Nanobody substitutions against a bacterial chorismate mutase

An aspartate in a short loop, with a glutamate two positions away on either side, marks this site on a bacterial chorismate mutase. Beside that acidic stretch lies a nonpolar, largely helical patch. All structures and binding outcomes described here are computed predictions, and none is a measurement.

Target sequence: MAVRAIRGATQLDVDEREHLFARTRELVAEVLAQNEVDTEALISVVFTCTPDLTSDFPAAAAREMGLGDVPLLCAVEIAVPHALPRVVRLMAHADLDVPRGAVRHVYLHGATALRRDLAQ

Starting nanobody: EVQLVESGGGLVQPGGSLRLSCAASGFYFAIYWMSWVRQAPGKGLEWIGRISLRGKTYYNPSLKSLVTISRDNSKNTLYLQMNSLRAEDTATYYCARGASSRRRTPEDEIAALEYWGQGTTVTVSS

The predicted pose of the binder on its target:
């Protein structure tokens, strides 16, 4: 068993609180499901939002899911003019029994365009 | 408030089948692993199996041929299907929410469970 980092991203259609929460819950649930993560093995989650997203904190959606005992942090993504807009990212750390290469990174909706960054 | 309520127990004849349900509330069911455990009269707890968020199942090898665990995340419900029941399957059946993804002995699987239902009793008798 080792600490693994898991990347995730999703895209919003609109900057509205309920939509942000729905897309954040979807992303978190998919990250946990694809990596078979028990919530007790989840160490921390850092969320970022692109600067055009200001409706609420993604971490609040995660707390409503029952992850309030997990350290959560929200930050703004750097304001690169040509970056994909309305993106919520996460970096999760968890104790897993898989090699680093078996970790499943999760990209949803329009954020699938960001998967090309991993094709090194 | 985490609540787990089992139902569907009762009297069944040997060779029969029974489907138990566990209604979950007070937490986001879809992101938690769920487990079934049973306790025969006068015996210790016996781990039956667990199911992942997406339906992947792991079973106690001694019970694998007798049971099928499933879940319906839209209904916040966990299920246990039991077939070809025998008198030795007489027990109280509990659902529980697990805290660990680590694979371990059946005894260690039980130790990782934090929230338990009240149980539903199954009696297999002719």
């Amino acid at each position: 068993m080792a600490v693994r980092a898991i990347r995730g991203a999703t895209q919003l259609d609109v900057d509205e609180r309920e939509h942000l929460f729905a897309r954040t819950r979807e992303l978190v649930a998919e990250v946990l499901a694809q990596n078979e993560v028990d919530t007790e093995a989840l160490i921390s989650v850092v969320f970022t939002c692109t600067p055009d997203l200001t409706s609420d904190f993604p971490a609040a959606a995660a707390r409503e899911m029952g992850l309030g005992d997990v350290p959560l942090l929200c930050a703004v993504e750097i304001a690169v003019p040509h970056a994909l807009p309305r993106v919520v990212r996460l970096m999760a750390h968890a104790d897993l029994d898989v090699p680093r290469g078996a970790v499943r990174h999760v990209y949803l909706h329009g954020a699938t365009a960001l998967r090309r960054d991993l094709a090194q | 408030e985490v609540q787990l309520v089992e139902s569907g127990g009762g009297l069944v004849q040997p060779g029969g089948s029974l489907r138990l349900s566990c209604a979950a509330s007070g937490f986001y069911f879809a992101i938690y692993w769920m487990s079934w455990v049973r306790q025969a009269p006068g015996k210790g707890l016996e781990w039956i199996g667990r199911i992942s968020l997406r339906g992947k199942t792991y079973y106690n090898p001694s019970l694998k041929s007798l049971v099928t665990i499933s879940r319906d995340n839209s209904k916040n419900t966990l299920y246990l299907q039991m077939n070809s029941l025998r008198a030795e399957d007489t027990a109280t059946y509990y659902c529980a929410r697990g805290a660990s993804s680590r694979r371990r002995t059946p005894e260690d699987e039980i130790a990782a469970l934090e929230y338990w239902g009240q149980g539903t009793t199954v009696t297999v008798s002719s």

Numbering runs sequentially along each chain and follows no antibody scheme. In the starting binder's CDR1, Ile31 rests against target Ala29, Leu32, Thr39, Met65 and Leu67. Around it, Tyr28 meets target Arg25 and Met65, Tyr32 meets target Thr39, and Trp33 covers target Asp38. In CDR2, Leu53 and Arg54 lie against target Ala33. In CDR3, Arg102 reaches target Met1, while Glu114 sits near the like charge of target Glu40.

Trial 1. I read I31V+Y32G as a loss for predicted binding. Both CDR1 side chains shrink: valine offers the nonpolar patch one carbon fewer, and glycine removes the ring that lay on target Thr39. Lost packing is a plausible cause, but the variant cannot be placed reliably, and neither substitution can be blamed alone.

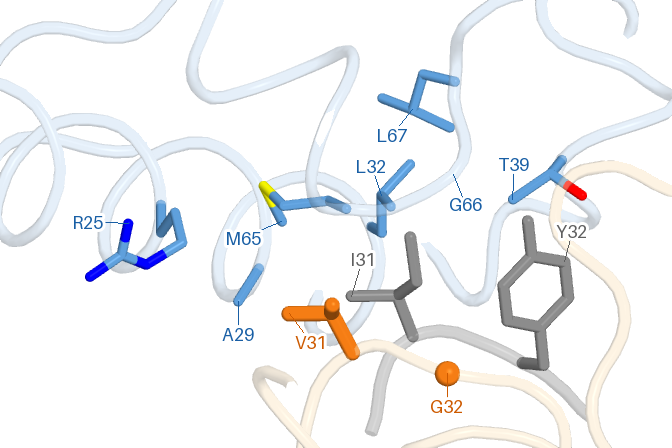
I31V+Y32G, with old side chains in gray, new ones in orange, and target residues including Leu32, Thr39 and Met65 in blue. The close-ups each come from a single predicted structure, whose polar contacts are dashed; the discussion ignores those that don't recur across predictions.

Trial 2. A99V+R102Y appears to impair modelled binding. In the incumbent's CDR3, Ala99 grazes target Glu40 and Arg102 leans on target Met1. The pair adds branched bulk and removes a positive charge near an acidic surface. Either could matter, though the new contacts are uncertain.

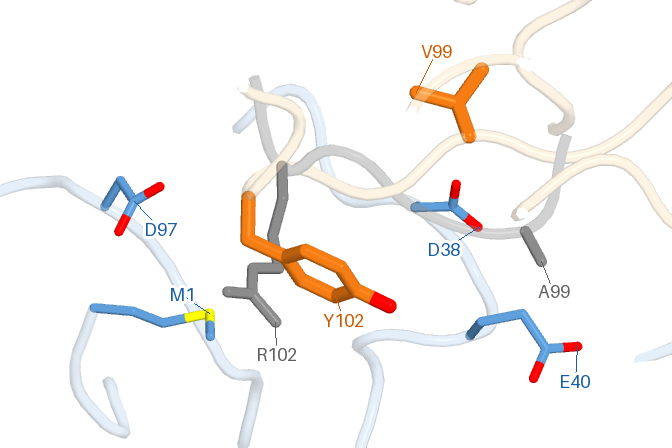
A99V+R102Y laid onto the earlier pose, near target Met1, Asp38 and Glu40.

Trial 3. With G98R introduced, predicted affinity rises, and the variant becomes the incumbent. Gly98 in CDR3 has no stable contact, whereas arginine lies against target Asp38 and forms salt bridges with both Asp38 and Glu40. This charge pairing probably explains the gain. Elsewhere, binder Arg54 gains a backbone hydrogen bond to target Glu36, binder Arg102 leaves target Met1, and binder Glu114 comes near the like charge of target Asp69.

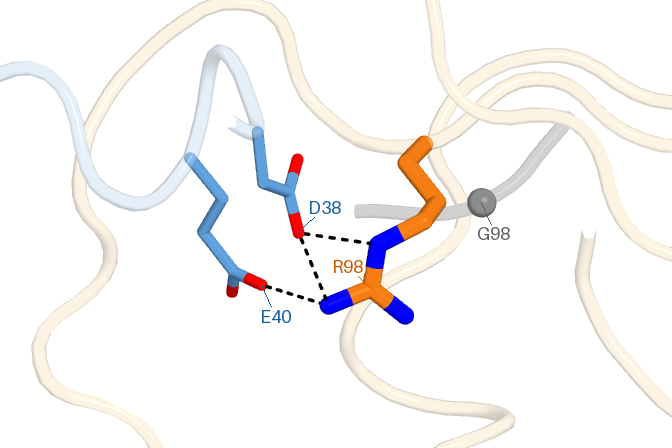
G98R with target Asp38 and Glu40.

Trial 4. After S100N, the binder is expected to hold the target more loosely than the incumbent does. Ser100 in CDR3 only brushes target Thr39, Gly66, Asp69 and Val70. The larger amide may fit poorly in this version of the loop, but such light contacts and an unresolved variant pose leave the cause open.

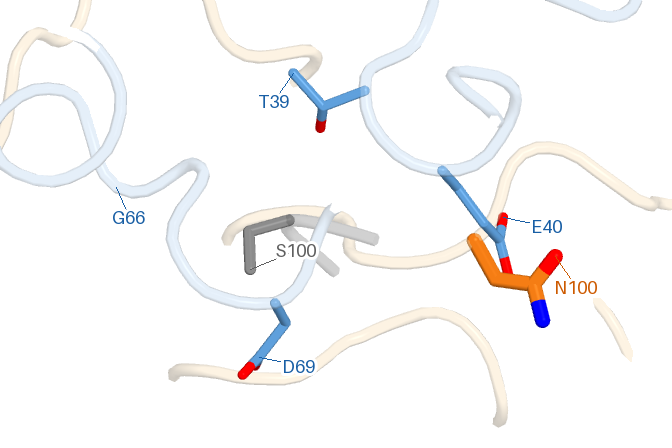
S100N laid onto the earlier pose, near target Thr39, Glu40, Gly66 and Asp69.

Trial 5. W33H+S101Y comes out as a large loss for predicted binding. Binder Trp33 lies against target Val37 and Asp38 and hydrogen-bonds to the Val37 backbone, while binder Ser101 meets target Asp69 and Val70. Histidine offers less surface than tryptophan, and tyrosine needs much more room than serine. Either could explain why no dependable pose emerges.

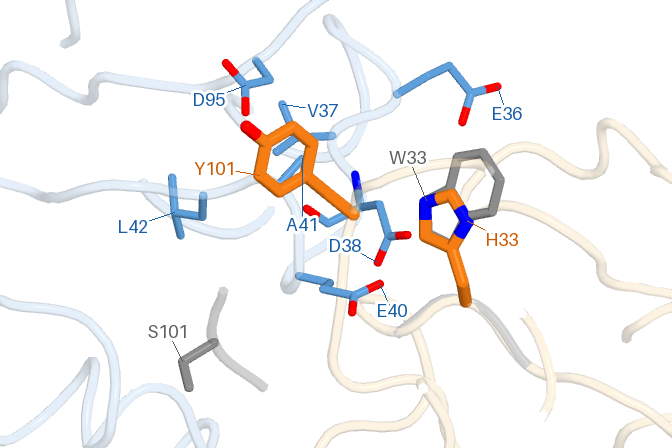
W33H+S101Y laid onto the earlier pose, near target Glu36, Val37, Asp38 and Glu40.

Trial 6. R54I appears to weaken computed binding. Arg54 in CDR2 rests on target Ala33 and Glu36, and its backbone bonds to that glutamate. Isoleucine's placement is uncertain, but a branched, uncharged side chain probably suits this acidic edge less well than a long, positive one.

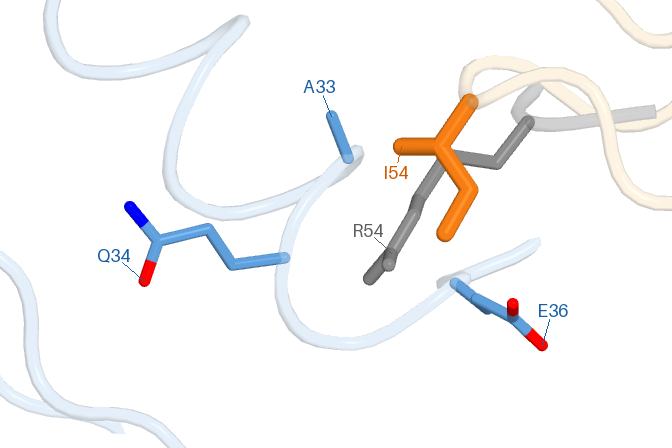
R54I with target Ala33, Gln34 and Glu36.

Trial 7. With I31V+R102Y introduced, predicted affinity falls sharply. Binder Ile31 sits among target Ala29, Leu32, Met65 and Leu67, and in this incumbent Arg102 touches target Ile43. The variant yields no trustworthy contacts. Each substitution has now appeared in two losing pairs, which casts suspicion on both without isolating either.

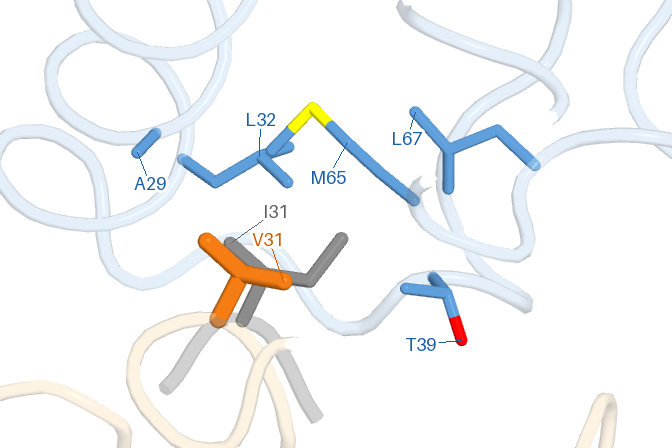
I31V with target Ala29, Leu32, Thr39, Met65 and Leu67.

Trial 8. After Y32L+S100D, the modelled hold is far looser than the incumbent's, with no settled pose. Binder Tyr32 lies against target Thr39, Met65 and Gly66 and hydrogen-bonds to the backbones of the last two, which a leucine side chain cannot do. Aspartate at binder position 100 also brings negative charge toward target Asp69.

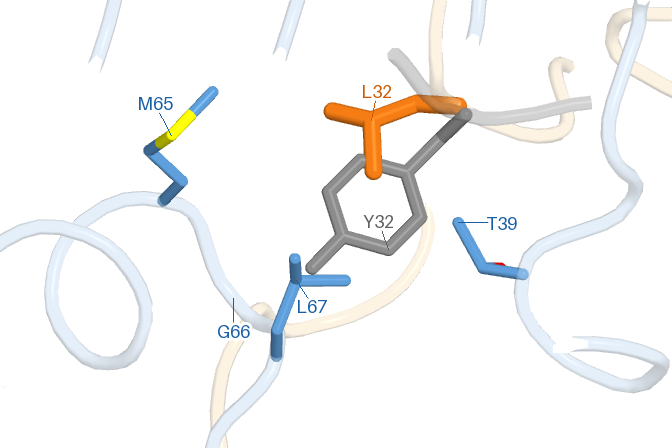
Y32L with target Thr39, Met65, Gly66 and Leu67.

Trial 9. S100D alone is, as I see it, a large loss for predicted binding, so the previous drop need not depend on Y32L. A small, neutral residue in light contact gives way to a carboxylate near target Glu40 and Asp69. Its position is unresolved, but repulsion would explain why it fares worse than the similarly sized asparagine.

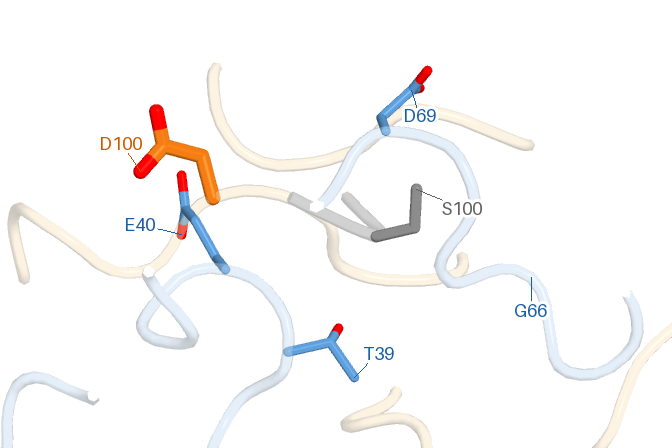
S100D laid onto the earlier pose, near target Thr39, Glu40, Gly66 and Asp69.

Trial 10. W33M+S101H appears to reduce predicted binding. Methionine cannot donate the hydrogen bond that binder Trp33 gives to target Val37, and histidine may crowd the spot where binder Ser101 meets target Asp69 and Val70. The variant's geometry is unclear, and the two effects cannot be separated.

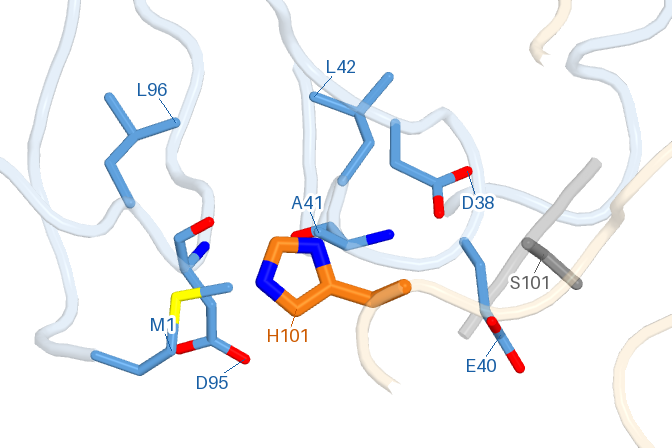
S101H laid onto the earlier pose, near target Met1, Asp38, Glu40 and Ala41.

Trial 11. With W33F+K56I+R98V+S100N introduced, computed affinity rises, and all four substitutions carry forward. Binder Phe33 lies against target Glu36 and Asp38, giving up tryptophan's bond to Val37. In CDR2, Ile56 skims target Glu36 as lysine did. In CDR3, Val98 loses arginine's salt bridges, Asn100 settles against target Glu40, and Arg102 returns to target Met1. Binder Tyr32 and Arg54 lose their hydrogen bonds. These contacts do not readily explain a gain, and no single substitution earns the credit. Since S100N loses on its own, its effect may depend on its neighbours.

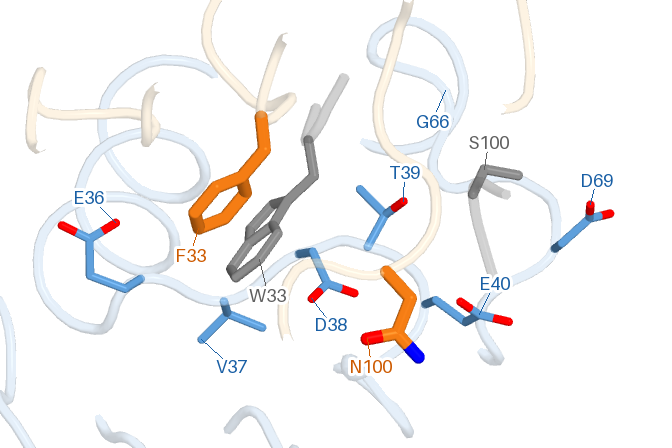
W33F+S100N with target residues including Glu36, Asp38 and Glu40.

Trial 12. After Y32F+F33W, the binder is predicted to grip more loosely than the incumbent. Binder Phe32 keeps target Thr39 and adds Gly66, and binder Tyr28 gains target Ala29. Tryptophan at binder position 33 keeps target Asp38 but loses Glu36. That lost contact or the missing tyrosine hydroxyl may outweigh the added packing.

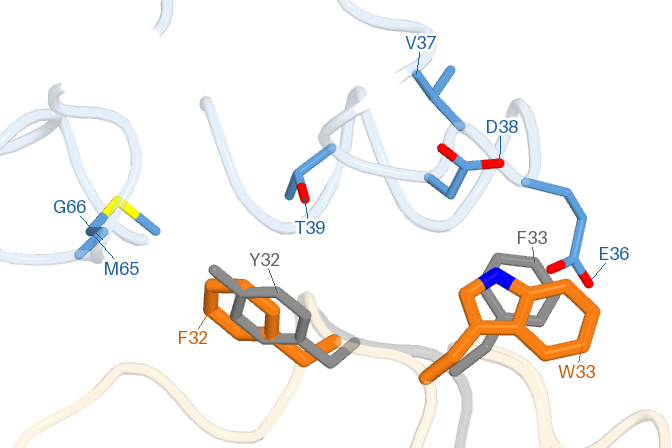
Y32F+F33W with target residues including Glu36, Asp38, Thr39 and Gly66.

Trial 13. I count E114D as a non-event for predicted binding, and the incumbent stays. Neither acid at this CDR3 position makes a lasting target contact. Binder Arg54 loses a salt bridge with target Glu36 and binder Arg102 leaves target Met1, at no evident cost.

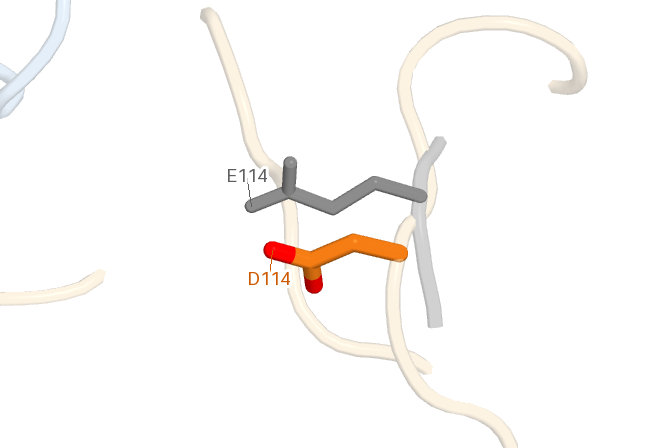
E114D, with no target residue close enough to draw.

Trial 14. R103A+R104K appears to improve modelled binding, and the pair is kept. Neither CDR3 position engages the target steadily before or after, and the only contact change is the loss of binder Arg54's salt bridge with target Glu36. The contacts do not explain the gain, although altered loop shape is a possibility.

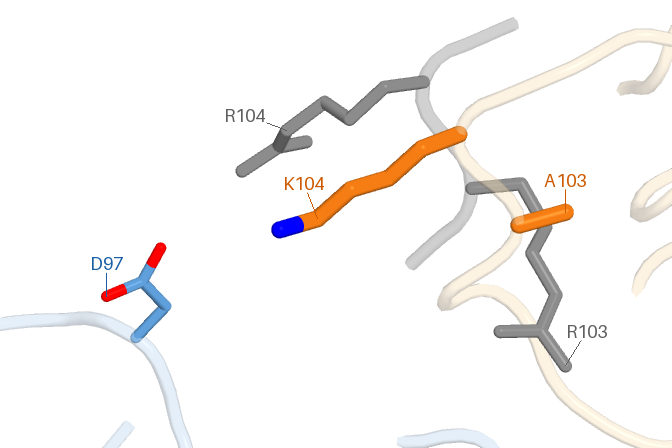
R103A+R104K with target Asp97.

Trial 15. With G55S+E114D introduced, predicted affinity rises, giving a new incumbent. Neither position has a stable target contact in either design, but binder Arg54 regains its backbone hydrogen bond to target Glu36. Replacing the flexible glycine next to it may steady CDR2. The earlier neutral result for E114D fits that reading, though it comes from a different background.

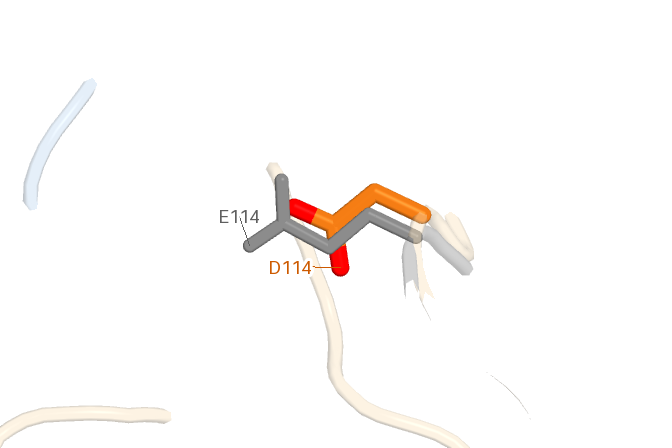
E114D, with no target residue within drawing range.

Trial 16. After I31H+F33Y+A99Q+S101N, the expected hold is far looser than the incumbent's. Histidine puts a polar ring where binder Ile31 meets the nonpolar patch, and tyrosine adds a hydroxyl near target Glu36 and Asp38. Glutamine enlarges binder Ala99, which grazes target Asp38 and Glu40. Asparagine replaces binder Ser101, which bonds to target Asp38 through both side chain and backbone. Any of these could contribute, and the variant has no reliable pose to tell them apart.

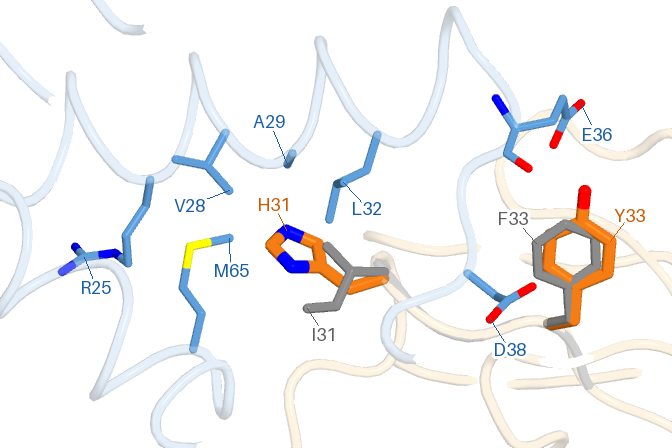
I31H+F33Y laid onto the earlier pose, near target Leu32, Glu36, Asp38 and Met65.

The best design comes from trial 15 and differs from the start by W33F+G55S+K56I+G98V+S100N+R103A+R104K+E114D. Its predicted binding is far better than the starting nanobody's, and its interface is modelled with moderate confidence.

Final nanobody: EVQLVESGGGLVQPGGSLRLSCAASGFYFAIYFMSWVRQAPGKGLEWIGRISLRSITYYNPSLKSLVTISRDNSKNTLYLQMNSLRAEDTATYYCARVANSRAKTPEDEIAALDYWGQGTTVTVSS

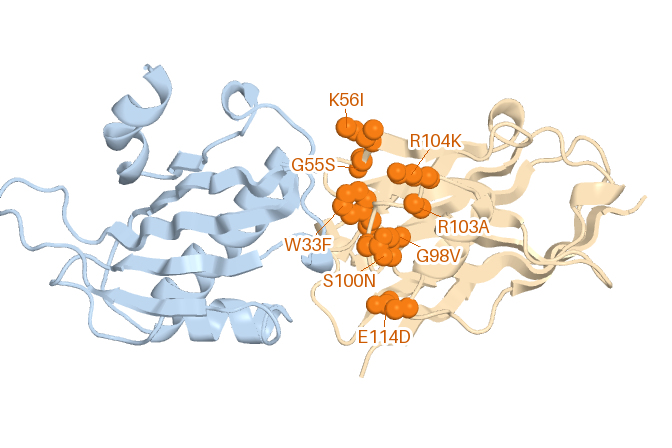
The final complex, with the target in pale blue, the binder in pale orange, and side chains that differ from the start as orange spheres.

The predictions favor a binder that covers the nonpolar patch with hydrophobic side chains. Binder Ile31 is central here, spanning target Ala29, Leu32, Thr39, Met65 and Leu67, with binder Tyr28, Tyr32 and Leu53 around it. An aromatic ring at binder position 33, phenylalanine in the best combination, lies across target Glu36 and Asp38.

Along the acidic stretch, they favor hydrogen-bond donors and a well-placed positive charge. Binder Ser52 and the backbones of Leu53 and Arg54 bond to target Glu36. In CDR3, Ser101 bonds to target Asp38 and Asn100 rests on target Glu40. An arginine bridges those two acids, from binder position 98 in an earlier incumbent and from 102 in the final design.

The predictions most directly disfavor aspartate at binder position 100 and isoleucine at 54. Combinations that replace binder Ile31, Tyr32 or Arg102, or enlarge Ser101, also lose, although none of those substitutions is tested alone. Binder positions 33, 98 and 100 are best varied together, since the side chain favored at one may depend on the others.